Side-chain recognition between a minibinder and an Ecp2 domain protein

The starting design was a 65-residue minibinder with three helices, modelled against an Ecp2 effector protein domain-containing protein from Pleosporineae. All structures and outcomes described here were computed, and none was measured in an experiment.

Target sequence: MRYINVLAFTAAVSAIDIRGHDESHCRGNYVTWTNAQPDTCYGYNNGISYAFSFVAIPTNWAIQTRIYEGGQCSRESWTARSLGRDNICMGAEVNNRLYTGAGYGFNGKKRSEGVSSDSQDCVKPDLLTMADGQTYALEGIDEAELKTMFEYAFNGTTANEMPTAFDKHITQQ

Starting binder sequence: GPFNNYYSREYKKMVYKRMRGFLKRLLKRLEDARERGDDDREEVQELKEEIEQLEKALREIAEQL

In silico complex, binder last:
């Protein structure tokens, strides 16, 4: 008898997830930073997103979400307040602008001078999800292979067009 | 437009490449919809608008390169 590990589906009471999307309105293929911590830069090398989403936000949290442009978290572009929402999509309304990083912090606390703008200090995503739901676990993949995966996923590629060399990284939903 | 002169040329080139890839995907979606006979659906009209806006953005950034 083979089981999917039940613990792999346990809902974490941890921090929010951040997603970087290749289409406006938080559609298309996306990467995920699971368990995103406050006051931390989430970005990936040479990565660009049309939109970022902040998901699974506890509705009793009061946070400011932030997206950046110009390379990783180097230039703050937009901010929003959670205001009791559990999901926020940030980006231009049409596919005419791209963003390079994201983060969040709690309202009412002094913003730490630590949303990093150093591209080498930004946290890399841990999942890649194609629009059809096919998901790759990215932990442990070397930088050259990651770059190639992202070049395919974010350059007009559908799940069926992804090289089968990446199939070993497919994770169960 | 959305890309002013203080953004680096390398950044603008990266954005241009990414927008071209996305445009290719949208044009294929439009072609597929036309082959199905769905050209008059509201979703296809939204797609045509997205393509037009993206083409405008590409022209604007190309003028700054």
């Amino acid at each position: 008898m083979r089981y999917i590990n039940v613990l792999a589906f346990t809902a974490a009471v941890s921090a929010i997830d951040i997603r970087g999307h290749d289409e406006s309105h938080c559609r298309g293929n996306y990467v995920t930073w699971t368990n995103a911590q406050p006051d931390t830069c989430y970005g990936y090398n040479n990565g660009i997103s049309y939109a970022f989403s902040f998901v699974a936000i506890p509705t009793n949290w009061a946070i400011q979400t932030r997206i950046y442009e110009g390379g990783q978290c180097s230039r703050e572009s937009w901010t929003a307040r959670s205001l009791g929402r559990d999901n926020i999509c940030m980006g231009a309304e049409v596919n005419n602008r791209l963003y390079t990083g994201a983060g969040y912090g709690f309202n009412g606390k002094k913003r730490s001078e630590g949303v990093s703008s150093d591209s080498q200090d930004c946290v890399k995503p841990d999942l890649l999800t194609m629009a059809d739901g096919q998901t790759y676990a990215l932990e442990g993949i070397d930088e050259a292979e990651l770059k190639t995966m992202f070049e395919y996923a974010f350059n007009g590629t559908t799940a069926n067009e992804m090289p089968t060399a990446f199939d070993k990284h497919i994770t169960q939903q | 437009g959305p890309f002013n002169n203080y953004y680096s040329r390398e950044y603008k080139k990266m954005v241009y490449k990414r927008m071209r890839g996305f445009l290719k995907r949208l044009l294929k979606r439009l072609e597929d919809a036309r082959e199905r006979g769905d050209d008059d659906r509201e979703e296809v009209q939204e797609l045509k608008e997205e393509i037009e806006q993206l083409e405008k953005a590409l022209r604007e950034i190309a003028e700054q390169l």

The binder's second helix supplied most of the interface. Its Y11, M14, V15, R18 and M19 covered a patch around target I48 and L98. Farther along, binder F22 lay against target E23 and Y50, while binder R25 and R29 faced the acidic target loop bearing D22 and E23. On one flank, binder Y6 and Y7 met target E69, G70 and R75. On the other, the third helix reached target R27, V94 and N96. Each variant was made from the best design so far, called the baseline, and compared with it.

The first variant combined F3L, M14G, G21E and E50G. Binder M14 had rested on target N46 and I48, and binder E50 had formed a salt bridge with target R27. F3 had only grazed target N96, as G21 had target N155 and G156. The changes were predicted to destabilize the complex and were dropped. No reliable pose emerged. Placing glycines in helices may have cost both contacts and rigidity, though no single change could be blamed.

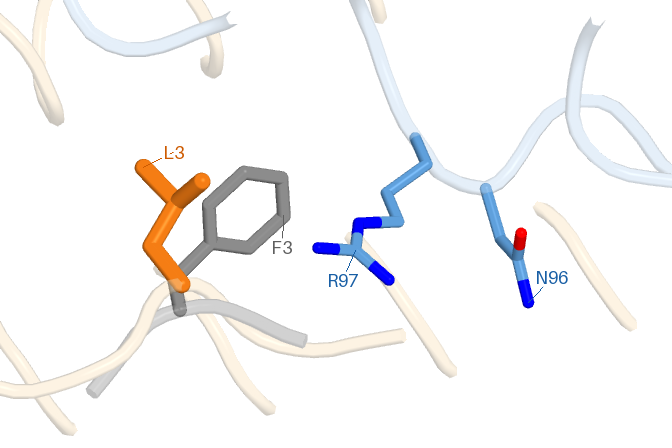
F3L near target N96 and R97, with the variant laid onto the baseline pose, the old side chain gray, the new one orange and target residues blue. In every panel, a dashed line is a polar contact in that particular model; the text counts only contacts that most of the models share.

R18Y replaced a second-helix arginine that hydrogen-bonded to the backbone of target I48 and leaned on target I48, L98 and F154. Modelling suggested that the binder roughly retained its affinity, and the baseline stood. The tyrosine still touched target I48 and F154 and bonded to the backbone of target N46 instead. A large side chain with a hydrogen-bond donor could apparently serve in either form.

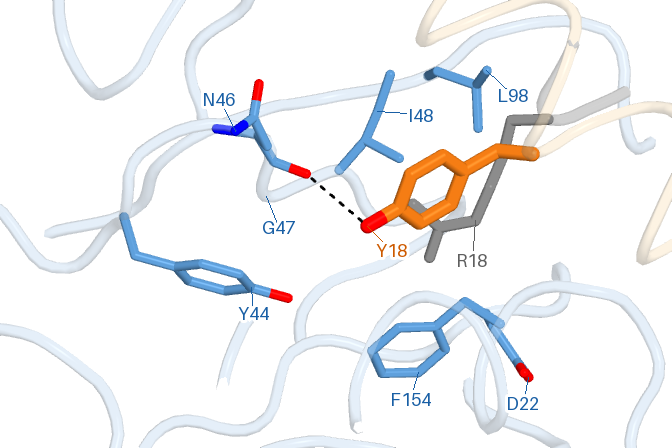
R18Y among target N46, I48, L98 and F154.

R25Q removed a second-helix arginine that formed salt bridges with target D22 and E23, bonded to the D22 backbone and touched target G156. The target was expected to be bound less well than by the baseline, so arginine stayed. The variant could not be placed with confidence, but glutamine, shorter and neutral, probably could not replace the attraction to the acidic loop.

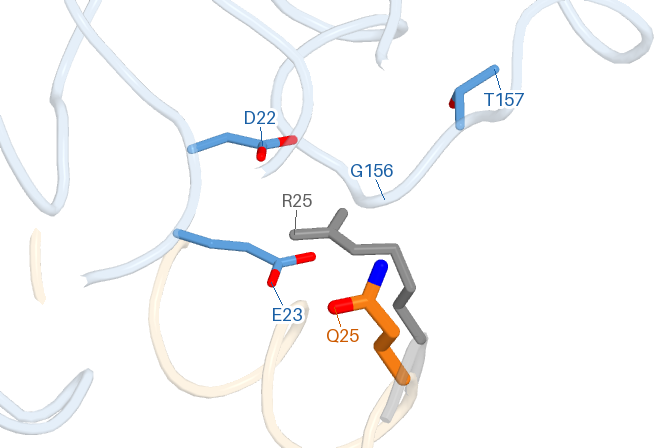
R25Q beside target D22, E23 and G156.

F22K put lysine in place of the second-helix ring that lay against target E23 and Y50. The change was predicted to reduce affinity and was not kept. Its pose was uncertain. Although acidic target residues were close, a flexible, charged chain may have been a poor substitute for a broad aromatic face.

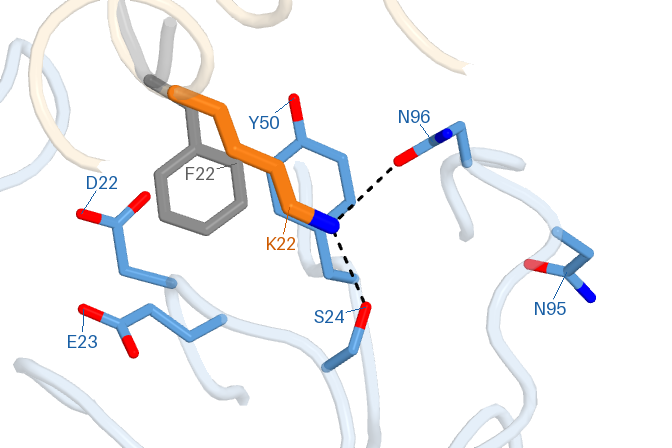
F22K with target D22, E23, S24 and Y50.

G21D added a side chain where the second helix had only brushed target N155 and G156. The predicted effect was stronger binding, and this variant became the baseline. The aspartate itself hardly reached target N155, although binder Y11 gained a hydrogen bond to the backbone of target G70. Local contacts did not explain the gain; replacing a flexible glycine may have steadied the helix.

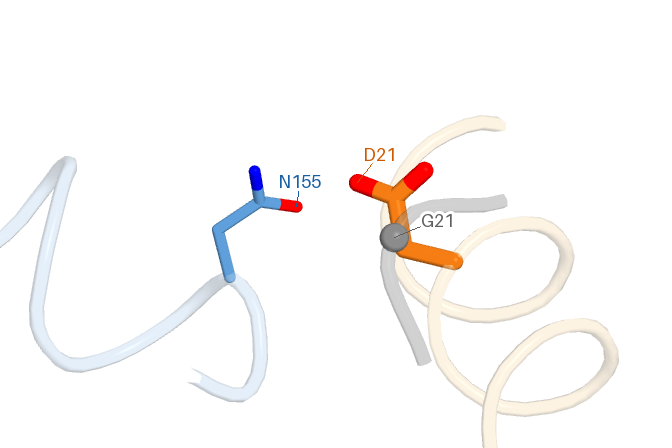
G21D next to target N155.

R25Q was then tried on this baseline, where the arginine still engaged target D22, E23 and G156. In the model it made the binder far less sticky toward the target, and it was discarded. Again there was no dependable pose. Whatever binder D21 contributed, it apparently could not compensate for losing the charge pairing.

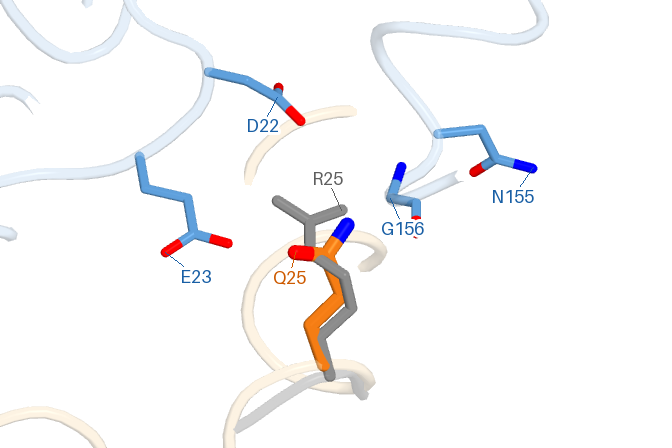
R25Q near target D22, E23 and G156, with the variant laid onto the baseline pose.

Y7Q, F22K, R25Y and E46R came together. Binder Y7, in a loop, had bonded to target E69 and touched target G70 and R75. Binder F22 and R25 had held the acidic loop, and E46 in the third helix had skimmed target H25 and R27. The set destabilized the computed complex and was rejected. The binder shifted, with its K22 pairing with target D22 and its E50 bonding to target N95. Binder Q7 had no lasting contact, Y25 kept only target G156, and R46 sat near the like charge of target R27. The new polar contacts probably could not offset these liabilities.

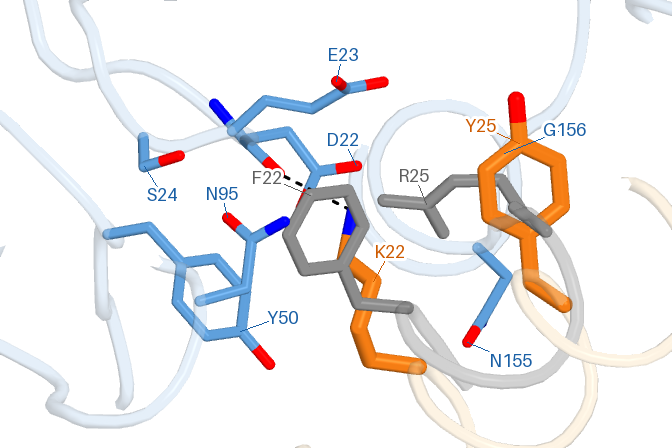
F22K and R25Y with target D22, E23, Y50 and G156.

The next variant carried Y6L, Y11M, M14L and D21N. Binder Y6 had made marginal contact with target R75, as had D21 with target N155. Y11 had bonded to the backbone of target G70 and touched target T100, while M14 had rested on target N46 and I48. Modelling suggested a gain in affinity, and all four changes entered the baseline. L6, in the first helix, now fitted against target E69, G70 and R75. M11 joined L14 on target N46 and I48, N21 bonded to target N155, and binder Y7 took over the bond to target G70. Better nonpolar fit and the new amide bond may have outweighed packing lost at target V94, N96 and L98, but the contributions were not separated.

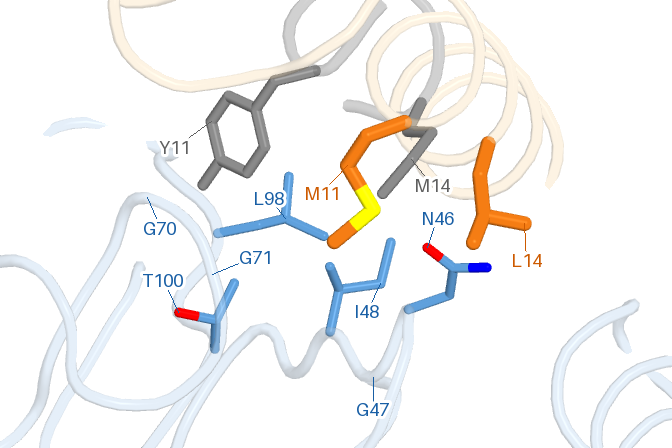
Y11M and M14L near target N46, I48, G70 and T100.

P2Y replaced a proline at the start of the first helix that touched target R97. The target was predicted to be bound better than by the baseline, and the change was carried forward. The tyrosine kept that contact while also lying against target E69 and hydrogen-bonding to it. Elsewhere, binder E60 gained a salt bridge with target R97, and binder Q53 bonded to the backbone of target V94. The ring and its hydroxyl plausibly helped by spanning a gap that proline could not.

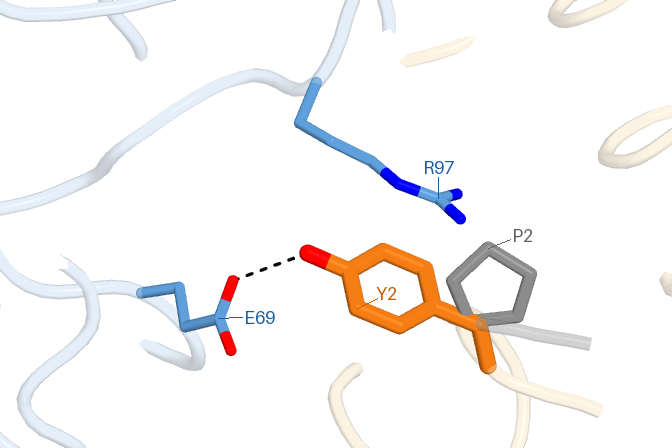
P2Y with target E69 and R97.

Y7L, K17A, R25A and L54Q followed. Binder Y7 had engaged target G70 and T100, and K17 had just reached target N155. R25 had paired with the acidic loop, and L54 in the third helix had leaned on target N96. Together the changes were predicted to reduce affinity sharply, and none was kept. No trustworthy pose was found. Loss of R25 was a likely contributor, given the R25Q variants, though the other changes may have added to it.

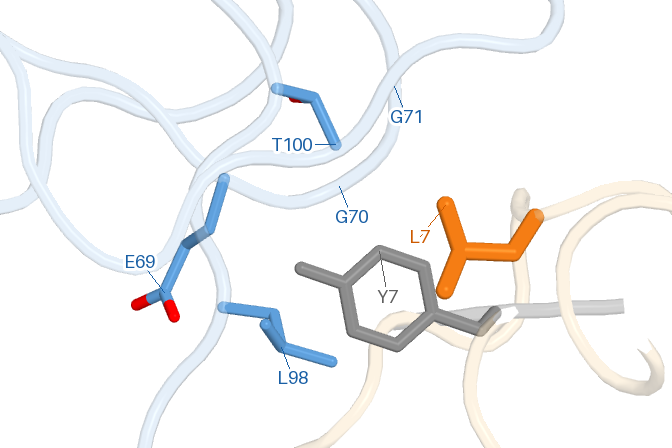
Y7L beside target E69, G70 and T100.

M19I, N21S and R29G all altered the second helix. Binder M19 had touched target L98, N21 had bonded to target N155, and R29 had formed a salt bridge with target E23. The expected effect was much weaker binding, so the baseline remained. With the pose unresolved, the cause was uncertain. A lost charge pair could have mattered, and each new residue also favors a helix less than methionine or arginine does.

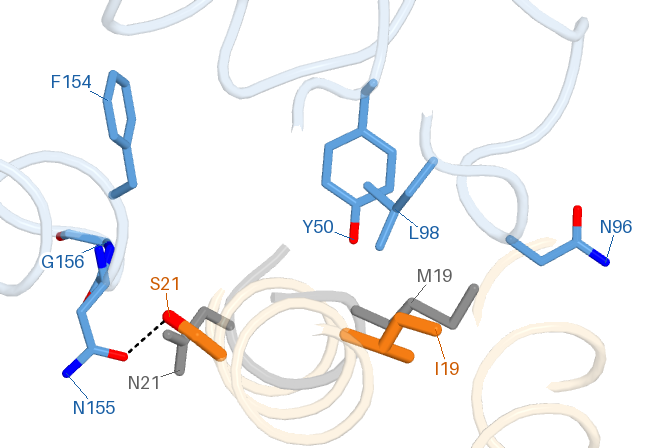
N21S and M19I near target Y50, L98 and N155.

A57N enlarged a third-helix alanine that scarcely met target N95 and N96. It left the modelled binder about as sticky as before and was not adopted from this variant. The asparagine bonded to the backbone of target N96. However, binder Q53 traded its bond to target V94 for contact with N96, and binder L54 lost its hold on that same asparagine. Gains and losses along this loop seemed to cancel.

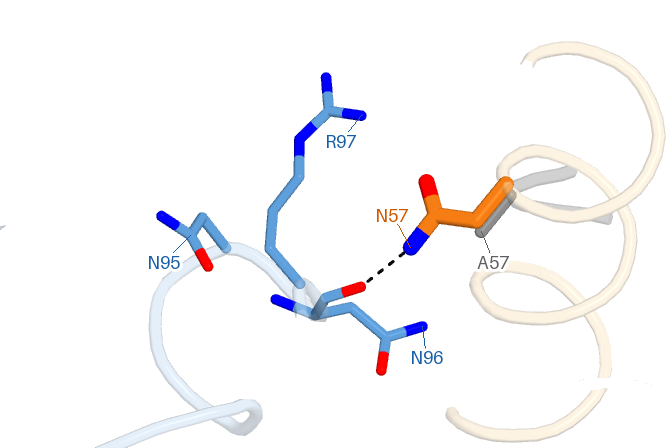
A57N against target N95, N96 and R97.

A57N was next combined with V15M and K17Q. Binder V15 had rested on target I48, while K17 had only grazed target N155, and A57 target N95 and N96. The combination was predicted to stabilize the complex and became the baseline. M15 reached both target I48 and L98, Q17 bonded to target N155, and N57 bonded to the backbone of target N95 and N96, although binder R25 lost touch with target G156. Since A57N alone had made little difference, the gain probably involved the longer nonpolar chain at 15, the amide at 17, or the changes acting together.

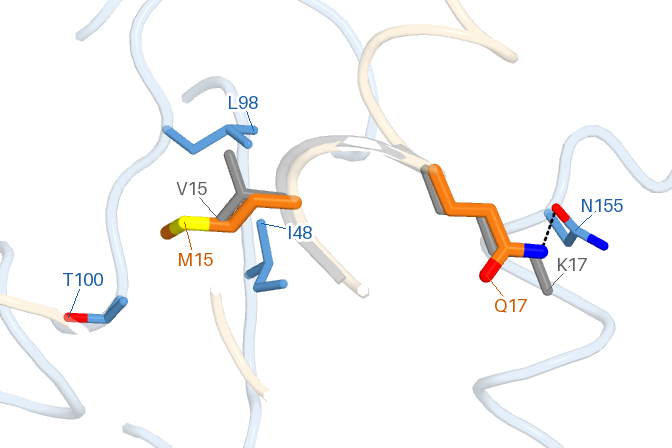
V15M and K17Q with target I48, L98 and N155.

M15W, M19V and N21T revisited that region. Both binder methionines had lain on target L98, with M15 also on target I48, and N21 had bonded to target N155. Modelling suggested a loss of affinity, and the variant was set aside. W15 contacted target R97 and L98 but left I48, V19 only brushed target Y50, and T21 made no hydrogen bond. Bonds from the third helix to target N96 also disappeared, as did the packing of binder R25 against target E23. The bulky ring and the short, branched chains probably fitted this surface less closely.

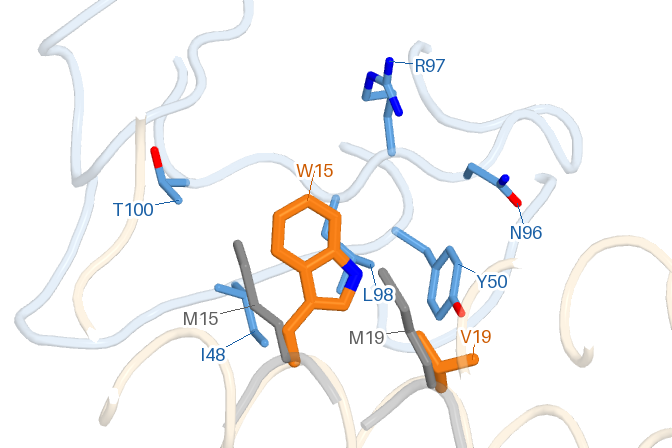
M15W and M19V among target I48, Y50, R97 and L98.

L54V shortened a third-helix leucine that by now only skirted target Y50 and N96. The target was expected to be bound about as well as by the baseline, and leucine was retained. Binder V54 and Q53 both settled against target N96, but this extra packing apparently added little.

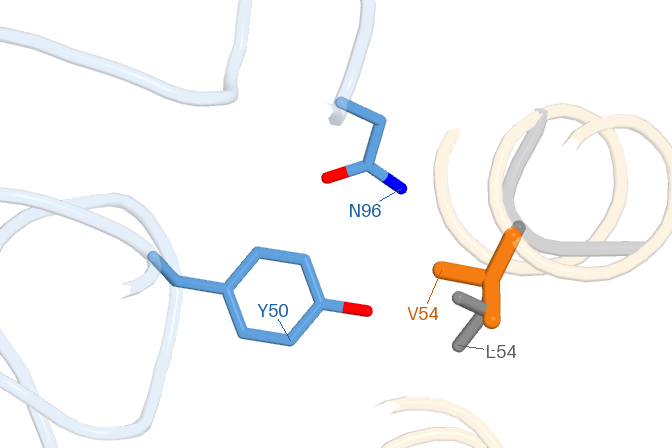
L54V near target Y50 and N96.

Another variant joined L6A, L14R, R29E and N57H. Binder L6 had covered target E69, G70 and R75, and L14 had touched target N46. R29 had paired with target E23, and N57 had bonded to the backbone of target N95 and N96. The changes were predicted to reduce affinity greatly and were dropped. The model gave no clear pose. Reversing the charge opposite target E23 probably introduced repulsion, but lost packing or hydrogen bonds could also have contributed.

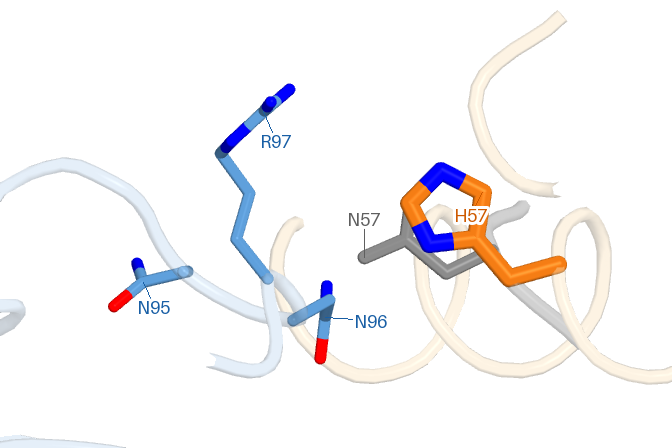
N57H beside target N95, N96 and R97.

The best design overall was the baseline established by V15M, K17Q and A57N. It also carried P2Y, Y6L, Y11M, M14L and G21N, the last reached by way of aspartate. It was predicted to bind far better than the starting design, and its interface was modelled with confidence.

Final binder sequence: GYFNNLYSREMKKLMYQRMRNFLKRLLKRLEDARERGDDDREEVQELKEEIEQLEKNLREIAEQL

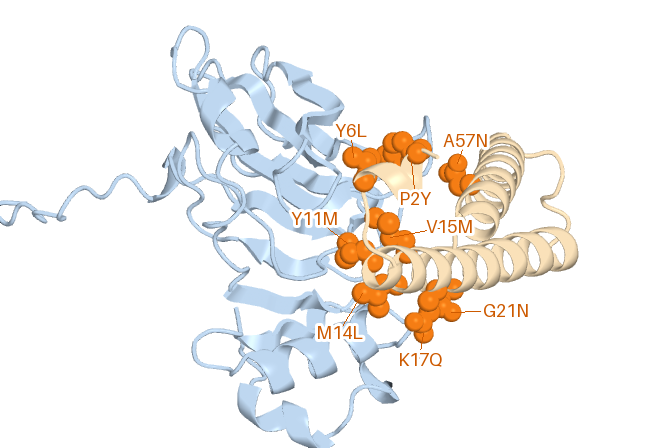
The whole final complex, with the target pale blue, the binder pale orange and side chains that differ from the start shown as orange spheres.

Taken together, the predictions favored positive charge opposite target D22 and E23, with an aromatic ring alongside on target Y50. Single changes supported binder R25 and F22 in these roles, whereas the case for R29 rested on combined changes. Over target N46, I48 and L98, the favored design placed methionine or leucine at binder positions 11, 14, 15 and 19, while position 18 accepted arginine or tyrosine. Around target E69 and G70, it used tyrosines able to pack and hydrogen-bond at positions 2 and 7, with leucine at 6. Binder amides at 17 and 21 met target N155, and another at 57 met the backbone of target N95 and N96, though none was shown to help alone.

The predictions disfavored neutralizing binder R25 or exchanging the F22 ring for lysine. Less directly, they argued against removing or reversing the charge at 29, putting glycine into the helices, setting a positive residue beside target R27, and replacing the methionines over target L98 with very bulky or short, branched side chains.